Editing a minibinder against a phage tail protein

An arginine, long and positively charged, stands between a leucine and a methionine at a largely hydrophobic site on the target, a tail protein from unclassified Caudoviricetes. Every structure and binding effect described here is predicted by computation, not measured.

Target sequence: MKPVPLPTPIKRTPGPEGEDRDVKEVTFREPKGGDLRGFETIAILRMDYNAHRTLIPRICPQVTANDIDAMDPKTLLALQTEVVGFFVE

Starting binder: SVALYEEVVRSYGDPREAFNVINVLARASLRAAGRALPFARRRFPEQADELTRVVARVAVESGQADRLARIARRSGDRELERAVREVRREAS

Here is the predicted structure of the unmutated complex.
Amino acid sequence: MKPVPLPTPIKRTPGPEGEDRDVKEVTFREPKGGDLRGFETIAILRMDYNAHRTLIPRICPQVTANDIDAMDPKTLLALQTEVVGFFVE
Amino acid sequence: SVALYEEVVRSYGDPREAFNVINVLARASLRAAGRALPFARRRFPEQADELTRVVARVAVESGQADRLARIARRSGDRELERAVREVRREAS
Repeated sequence: MKPVPLPTPIKRTPGPEGEDRDVKEVTFREPKGGDLRGFETIAILRMDYNAHRTLIPRICPQVTANDIDAMDPKTLLALQTEVVGFFVE
Repeated sequence: SVALYEEVVRSYGDPREAFNVINVLARASLRAAGRALPFARRRFPEQADELTRVVARVAVESGQADRLARIARRSGDRELERAVREVRREAS
């Protein structure tokens, strides 16, 4: 598994004592065949939004689909680039 | 596979989609970008030089210009070799 620093942290509600719980980096696991259900693999390489929005939370549980919808473009690009990396050299 | 990159590029109706995918491929894998680039150039000949320069810029910005130069030489892609040199010079 490979840590990915986020250009902009994902905001989270602070802990009970004011602890910073923002997500500043995430870890992806390698996708398995079951993770790819519901979309065509070429859609990942085409940068189809719904394919990435579906796949990312399956292999990176720190990130929800709602997080993706609210994410700045630079941070989203960093995640999408990691995902594409699993399908290319 | 090379056939997959051709299929992806052929599916675009707009050169902006090609720029987006080439940029992401280069950031994920310079080898993959090098394999896709000839198809992107053929599909969008008016944007061929700038598509090539996107790959070169990604490589230079990430400190991988020498690696991309080797990929280009191995594949005989003279346009990409030239773009690496030009972008490297502009960045210095």

That arginine is Arg46. At the start, the binder's first helix lies against target Ile42, Leu45, Arg46 and Val88, its second against Arg46, Met47, Thr81 and Val84, and its third against Val88 and Glu89. All edits are in the binder, and each mutant is made from and compared with the template, the best design so far.

What does S29N do in the loop after the second helix?

Result: Predicted binding hardly changes, and the template stays. Asparagine keeps serine's contact with target Val88 and adds a hydrogen bond to the Glu89 backbone, but binder Ala28 loses target Val84, perhaps cancelling the gain.

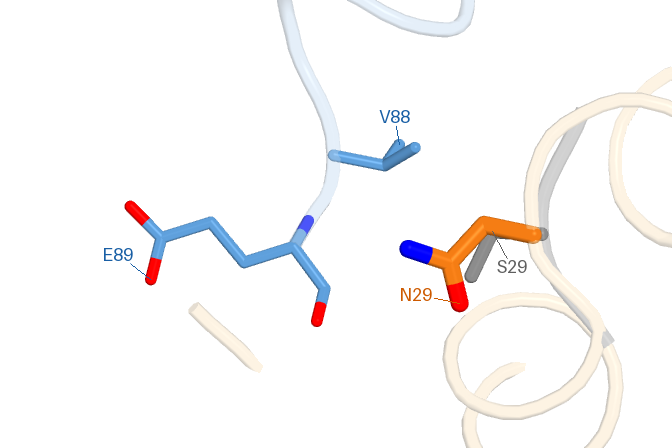
S29N beside target Val88 and Glu89, with the old side chain gray, the new one orange and target residues blue. Only one of the repeated predictions is pictured each time, with dashes for its possible hydrogen bonds; the text follows the consensus of the predictions, so the two can differ.

How does V24A in the second helix fare?

Result: It is predicted to destabilize the complex greatly. Binder Val24 nestles among target Met47, Thr81 and Val84, whereas the mutant cannot be placed reliably. Losing two methyl groups probably leaves this mostly nonpolar patch underfilled.

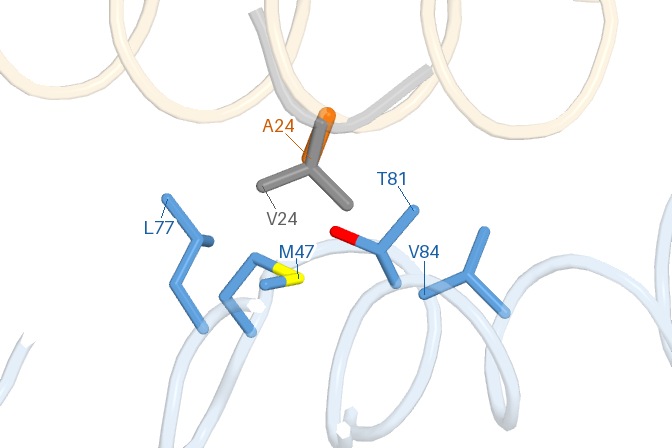
V24A with target Met47, Leu77, Thr81 and Val84.

What follows from L4I/V8T/Y12F, in the first helix and the loop beyond?

Result: This mutant is expected to be a stronger binder and becomes the template. Ile4 keeps leucine's contacts with target Ile42 and Leu45, while Thr8 holds Leu45 and Arg46 but gives up Ile42. Phe12 rests against target Arg46, which tyrosine only grazed. No single edit can take the credit.

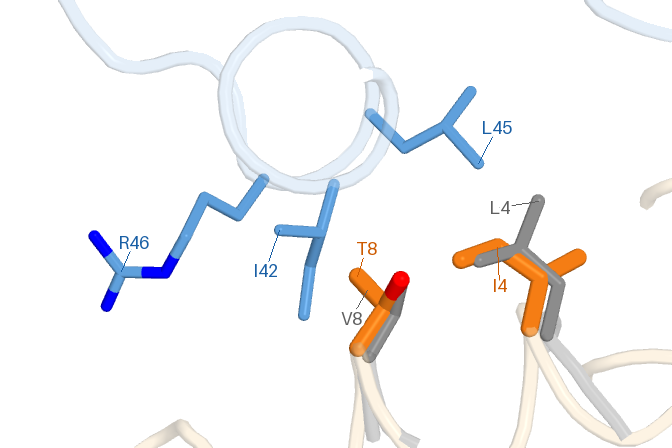
V8T and L4I with target Ile42, Leu45 and Arg46.

What about E7L/A28L/R35D, one edit in each of the first three helices?

Result: The mutant is predicted to bind far worse. In the template, Glu7 meets target Ile42, Ala28 meets Val84, and Arg35 forms a salt bridge with Glu89; the mutant has no dependable placement. Aspartate may repel the target glutamate and leucine may crowd the interface, but these effects cannot be separated.

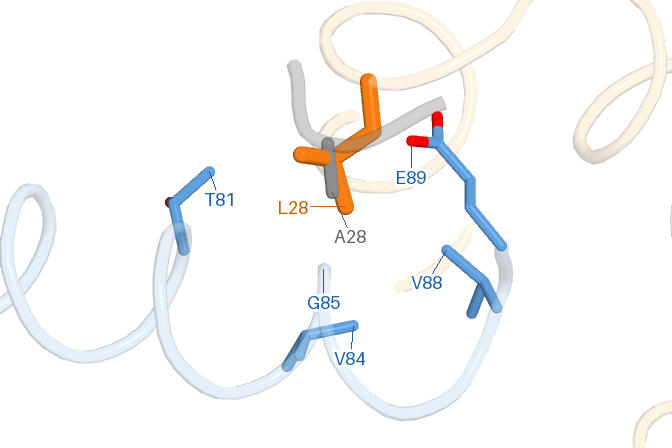
A28L with target Thr81, Val84, Gly85, Val88 and Glu89.

How does I4M/A28Y/R31A, across the same helices, compare?

Result: These edits are predicted to diminish binding sharply, leaving the binder's position uncertain. Beforehand, Ile4 touches target Ile42 and Leu45, Ala28 touches Val84, and Arg31 just brushes Glu89. A tyrosine ring may not fit where alanine sat, though either other edit could contribute.

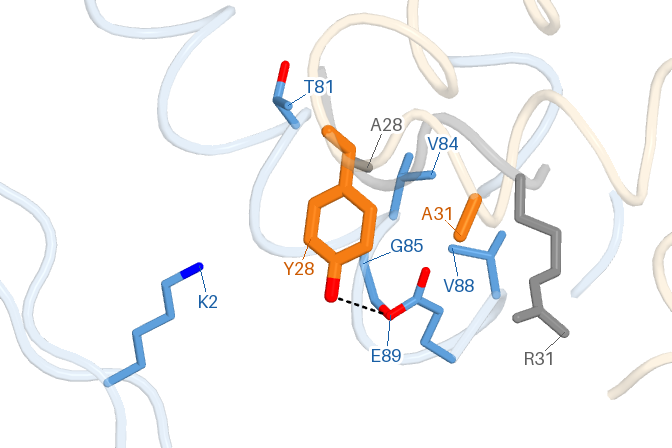
A28Y and R31A with target residues including Val84, Val88 and Glu89.

What happens with S1N/A32V/R35H, at the chain's start and in the third helix?

Result: A much weaker binder is expected, and no trustworthy complex emerges. Ser1 has no lasting target contact to lose, but Ala32 sits against target Val88 and Arg35 pairs with Glu89. Valine could be too bulky, and histidine, shorter and mostly neutral, is unlikely to preserve the salt bridge.

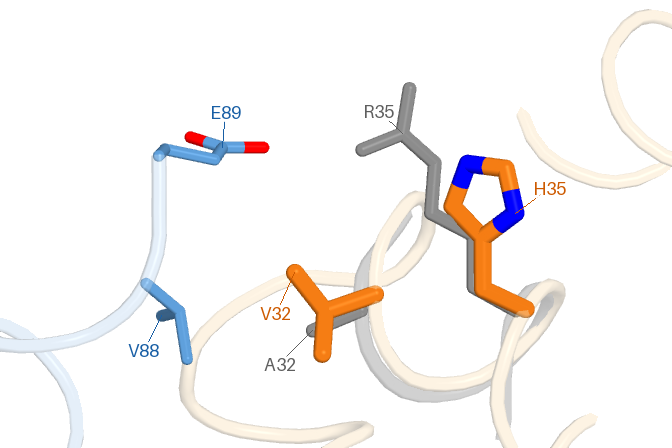
A32V and R35H with target Val88 and Glu89.

What is the effect of S11N in the first helix?

Result: It is predicted to diminish binding greatly. Serine skims target Arg46, and asparagine skims both Ile42 and Arg46. Binder Arg31 gains contact with target Glu89, while Phe12 loses Arg46. That loss may matter, but such modest shifts do not fully explain the drop.

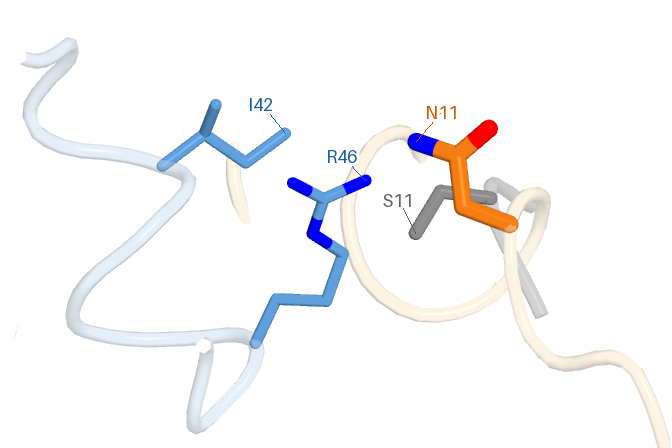
S11N with target Ile42 and Arg46.

What does V21F do in the second helix?

Result: The edit is predicted to stabilize the complex and joins the template. Valine contacts target Arg46 and Met47, whereas phenylalanine leans on Leu45. Binder Ser11 now lies against target Arg46 and gains a backbone hydrogen bond to it, although Ser29 loses Val88. The benefit may come from this rearrangement as much as from the ring.

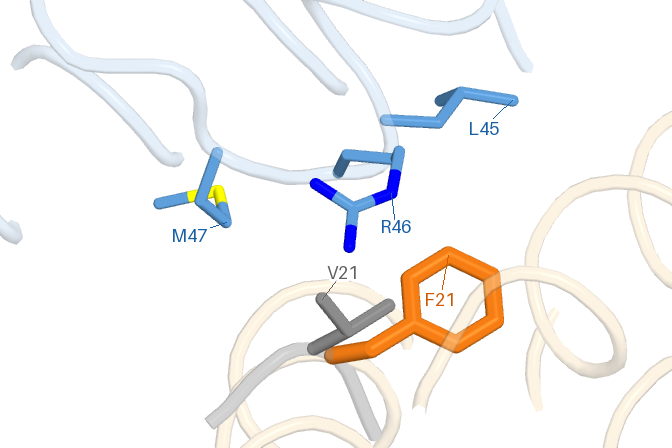
V21F with target Leu45, Arg46 and Met47.

How does the loop edit S29A fare?

Result: The mutant is predicted to bind about as well, and is not kept. Serine's hydrogen bond to the backbone of target Glu89 gives way to glancing contacts with Val88 and Glu89, suggesting that the bond adds little.

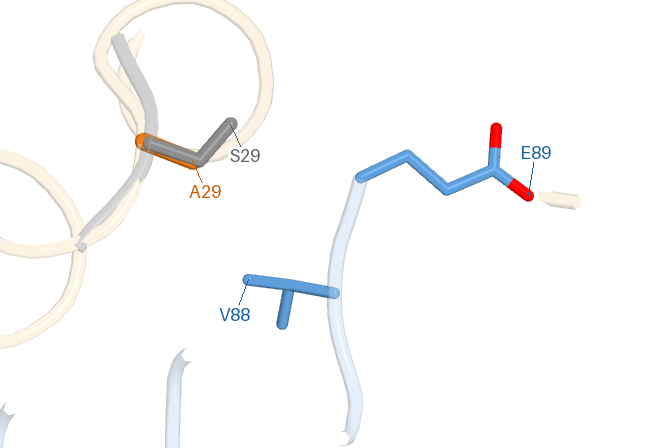
S29A with target Val88 and Glu89.

And A33G in the third helix?

Result: This is predicted to destabilize the complex severely, with no reliable binding arrangement. Ala33 has no persistent target contact, so contacts offer no explanation. Flexible glycine may loosen the helix that presents binder Ala32 to target Val88.

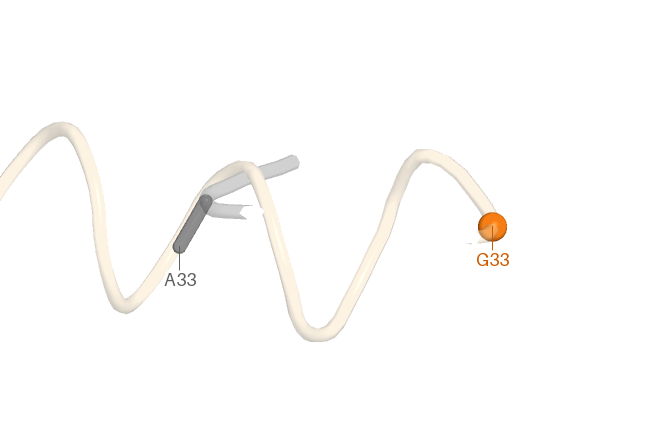
A33G overlaid on the template's pose, with no target residue near enough to draw.

What comes of D14S/F21S/F44Y, in two loops and the second helix?

Result: Together the edits are predicted to boost binding, and all are carried forward. Ser21 trades the ring's contact with target Leu45 for a hydrogen bond to its backbone, and also touches Arg46. Binder Asn20, Arg27 and Ala28 gain target Met47, Leu77 and Val84 respectively, while Ser11 loses its hold on Arg46. The small serine may let the second helix settle closer. Binder positions 14 and 44 lack steady target contacts before and after, but could act indirectly.

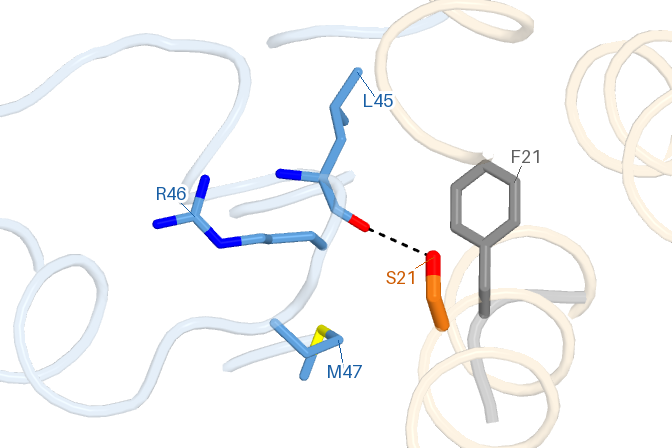
F21S with target Leu45, Arg46 and Met47.

How does R27Y/A28L/S29A fare where the second helix ends?

Result: The mutant is expected to be a far weaker binder, and its docking is uncertain. In the template, Arg27 meets target Leu77, Ala28 meets Val84, and Ser29 touches Val88 and bonds to the Glu89 backbone. Since S29A alone is neutral in an earlier template, suspicion falls on the ring at 27 or the bulk at 28.

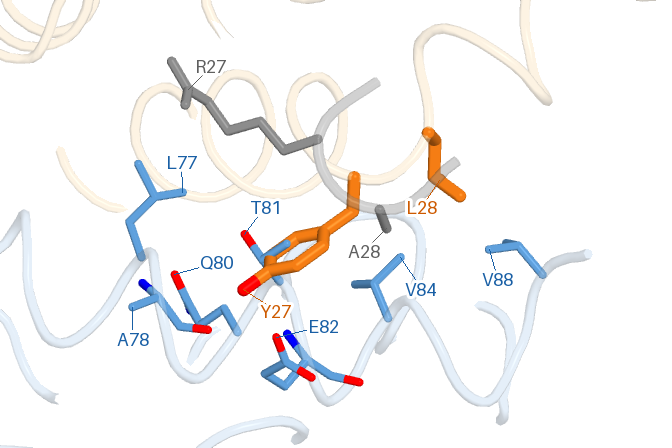
A28L and R27Y overlaid on the template's pose, with target residues including Leu77, Thr81 and Val84.

What does T8E do in the first helix?

Result: The mutant is predicted to bind much worse. Thr8 now contacts target Ile42, Leu45 and Arg46; glutamate keeps the first two but loses the arginine despite their opposite charges. Binder Tyr5, Asn20 and Ser21 also part from target Val88, Met47 and Arg46 respectively. A charge is probably costly beside these hydrophobic side chains.

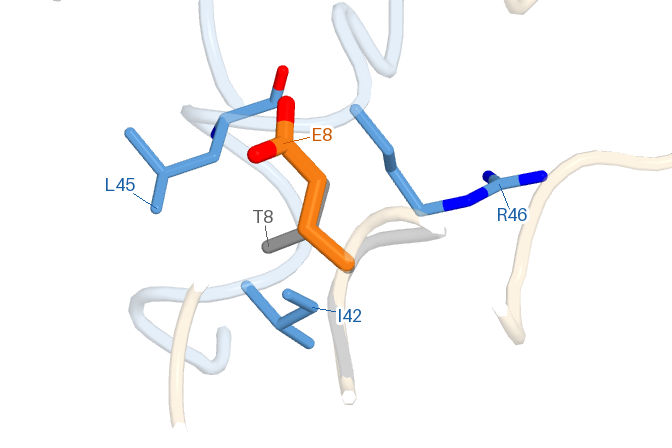
T8E with target Ile42, Leu45 and Arg46.

And T8W at the same position?

Result: It is predicted to diminish binding steeply. Tryptophan retains threonine's partners and hydrogen-bonds to the backbone of target Leu45, and binder Ser11 regains target Arg46. However, Ser21 loses its own bond to that backbone, while Phe12 and Asn20 leave target Arg46 and Met47. The large ring seems to make contacts at its neighbors' expense.

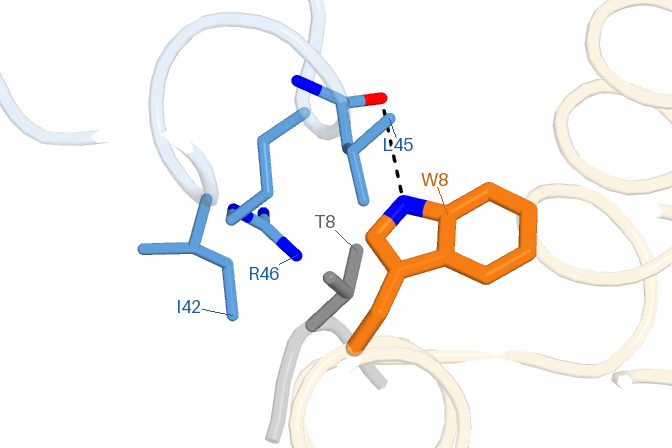
T8W with target Ile42, Leu45 and Arg46.

What happens when F12Y restores the loop's original tyrosine?

Result: Predicted binding is essentially unchanged, and Phe12 stays. Either ring lies against target Arg46, so the hydroxyl appears unimportant here. This hints that the earlier L4I/V8T/Y12F gain owes more to the other edits, although the template has since changed.

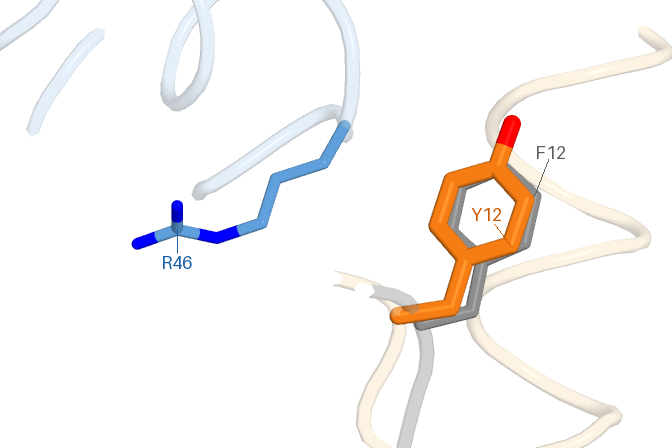
F12Y with target Arg46.

How does A28N in the second helix compare?

Result: A weaker binder is expected. Asparagine exchanges alanine's contact with target Val84 for Gly85, Val88 and a hydrogen bond to the Thr81 backbone. Meanwhile binder Arg27 loses target Leu77, and Ser29 loses Val88. Space here looks tight, which also fits the mutants carrying leucine or tyrosine.

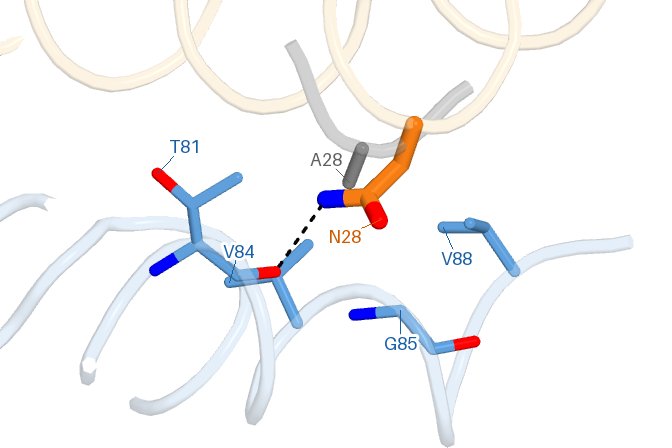
A28N with target Thr81, Val84, Gly85 and Val88.

What follows from I4V/R27P/S29T, in the first two helices and the following loop?

Result: The combination is predicted to destabilize the complex greatly, yielding no convincing placement. The original residues contact target Leu45 (Ile4), Leu77 (Arg27), and Val88 and Glu89 (Ser29). Proline, lacking a backbone amide hydrogen, may disrupt the second helix, but its effect is not isolated.

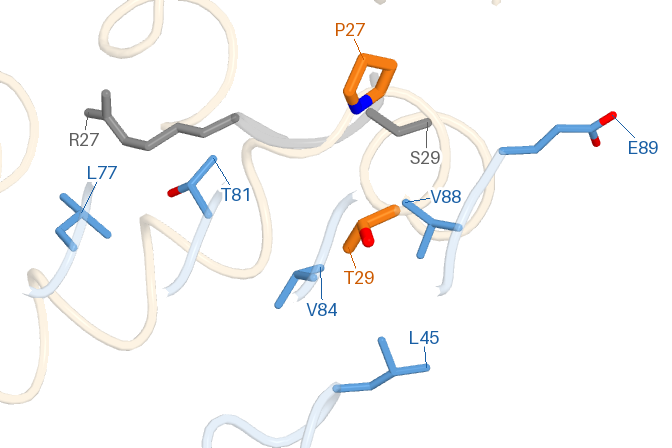
S29T and R27P overlaid on the template's pose, with target residues including Leu77, Val88 and Glu89.

The best design carries L4I/V8T/Y12F/D14S/V21S/F44Y and is predicted to bind far better than the start, with a confidently modelled interface.

Final binder: SVAIYEETVRSFGSPREAFNSINVLARASLRAAGRALPFARRRYPEQADELTRVVARVAVESGQADRLARIARRSGDRELERAVREVRREAS

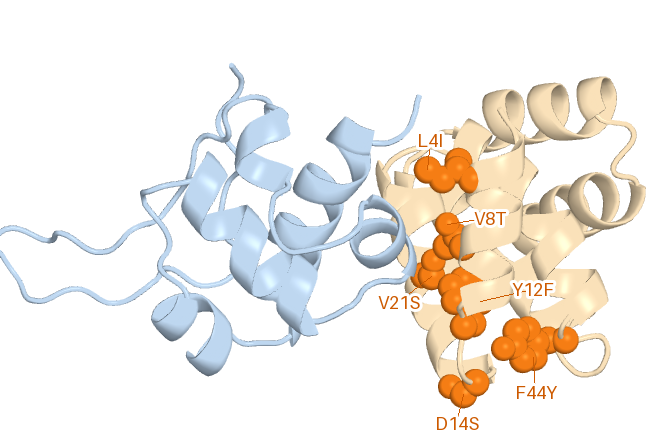
The whole final complex, with the target pale blue, the binder pale orange and side chains that differ from the start as orange spheres.

Around target Ile42, Leu45 and Arg46, the predictions favor a binder with an aliphatic residue at 4, a compact uncharged one such as threonine at 8, and an aromatic ring at 12, with Glu7 also covering Ile42. Serine at 21, bonded to the target Leu45 backbone, belongs to the best combination, though phenylalanine also improves on valine. Binder Val24 supplies hydrophobic bulk between target Met47 and Val84, flanked by Asn20 on Met47 and Arg27 on Leu77. Alanine is favored at binder positions 28 and 32, facing target Val84 and Val88. Binder Tyr5 and Ser29 also cover Val88, and position 29 tolerates alanine or asparagine.

The predictions disfavor alanine at 24, larger residues at 28, glutamate or tryptophan at 8, asparagine at 11 and glycine at 33. Proline at 27, valine at 32 and replacing Arg35 also look risky, though only from combined edits. An added hydrogen bond brings no predicted gain in the single-edit mutants where it displaces the second helix's existing contacts.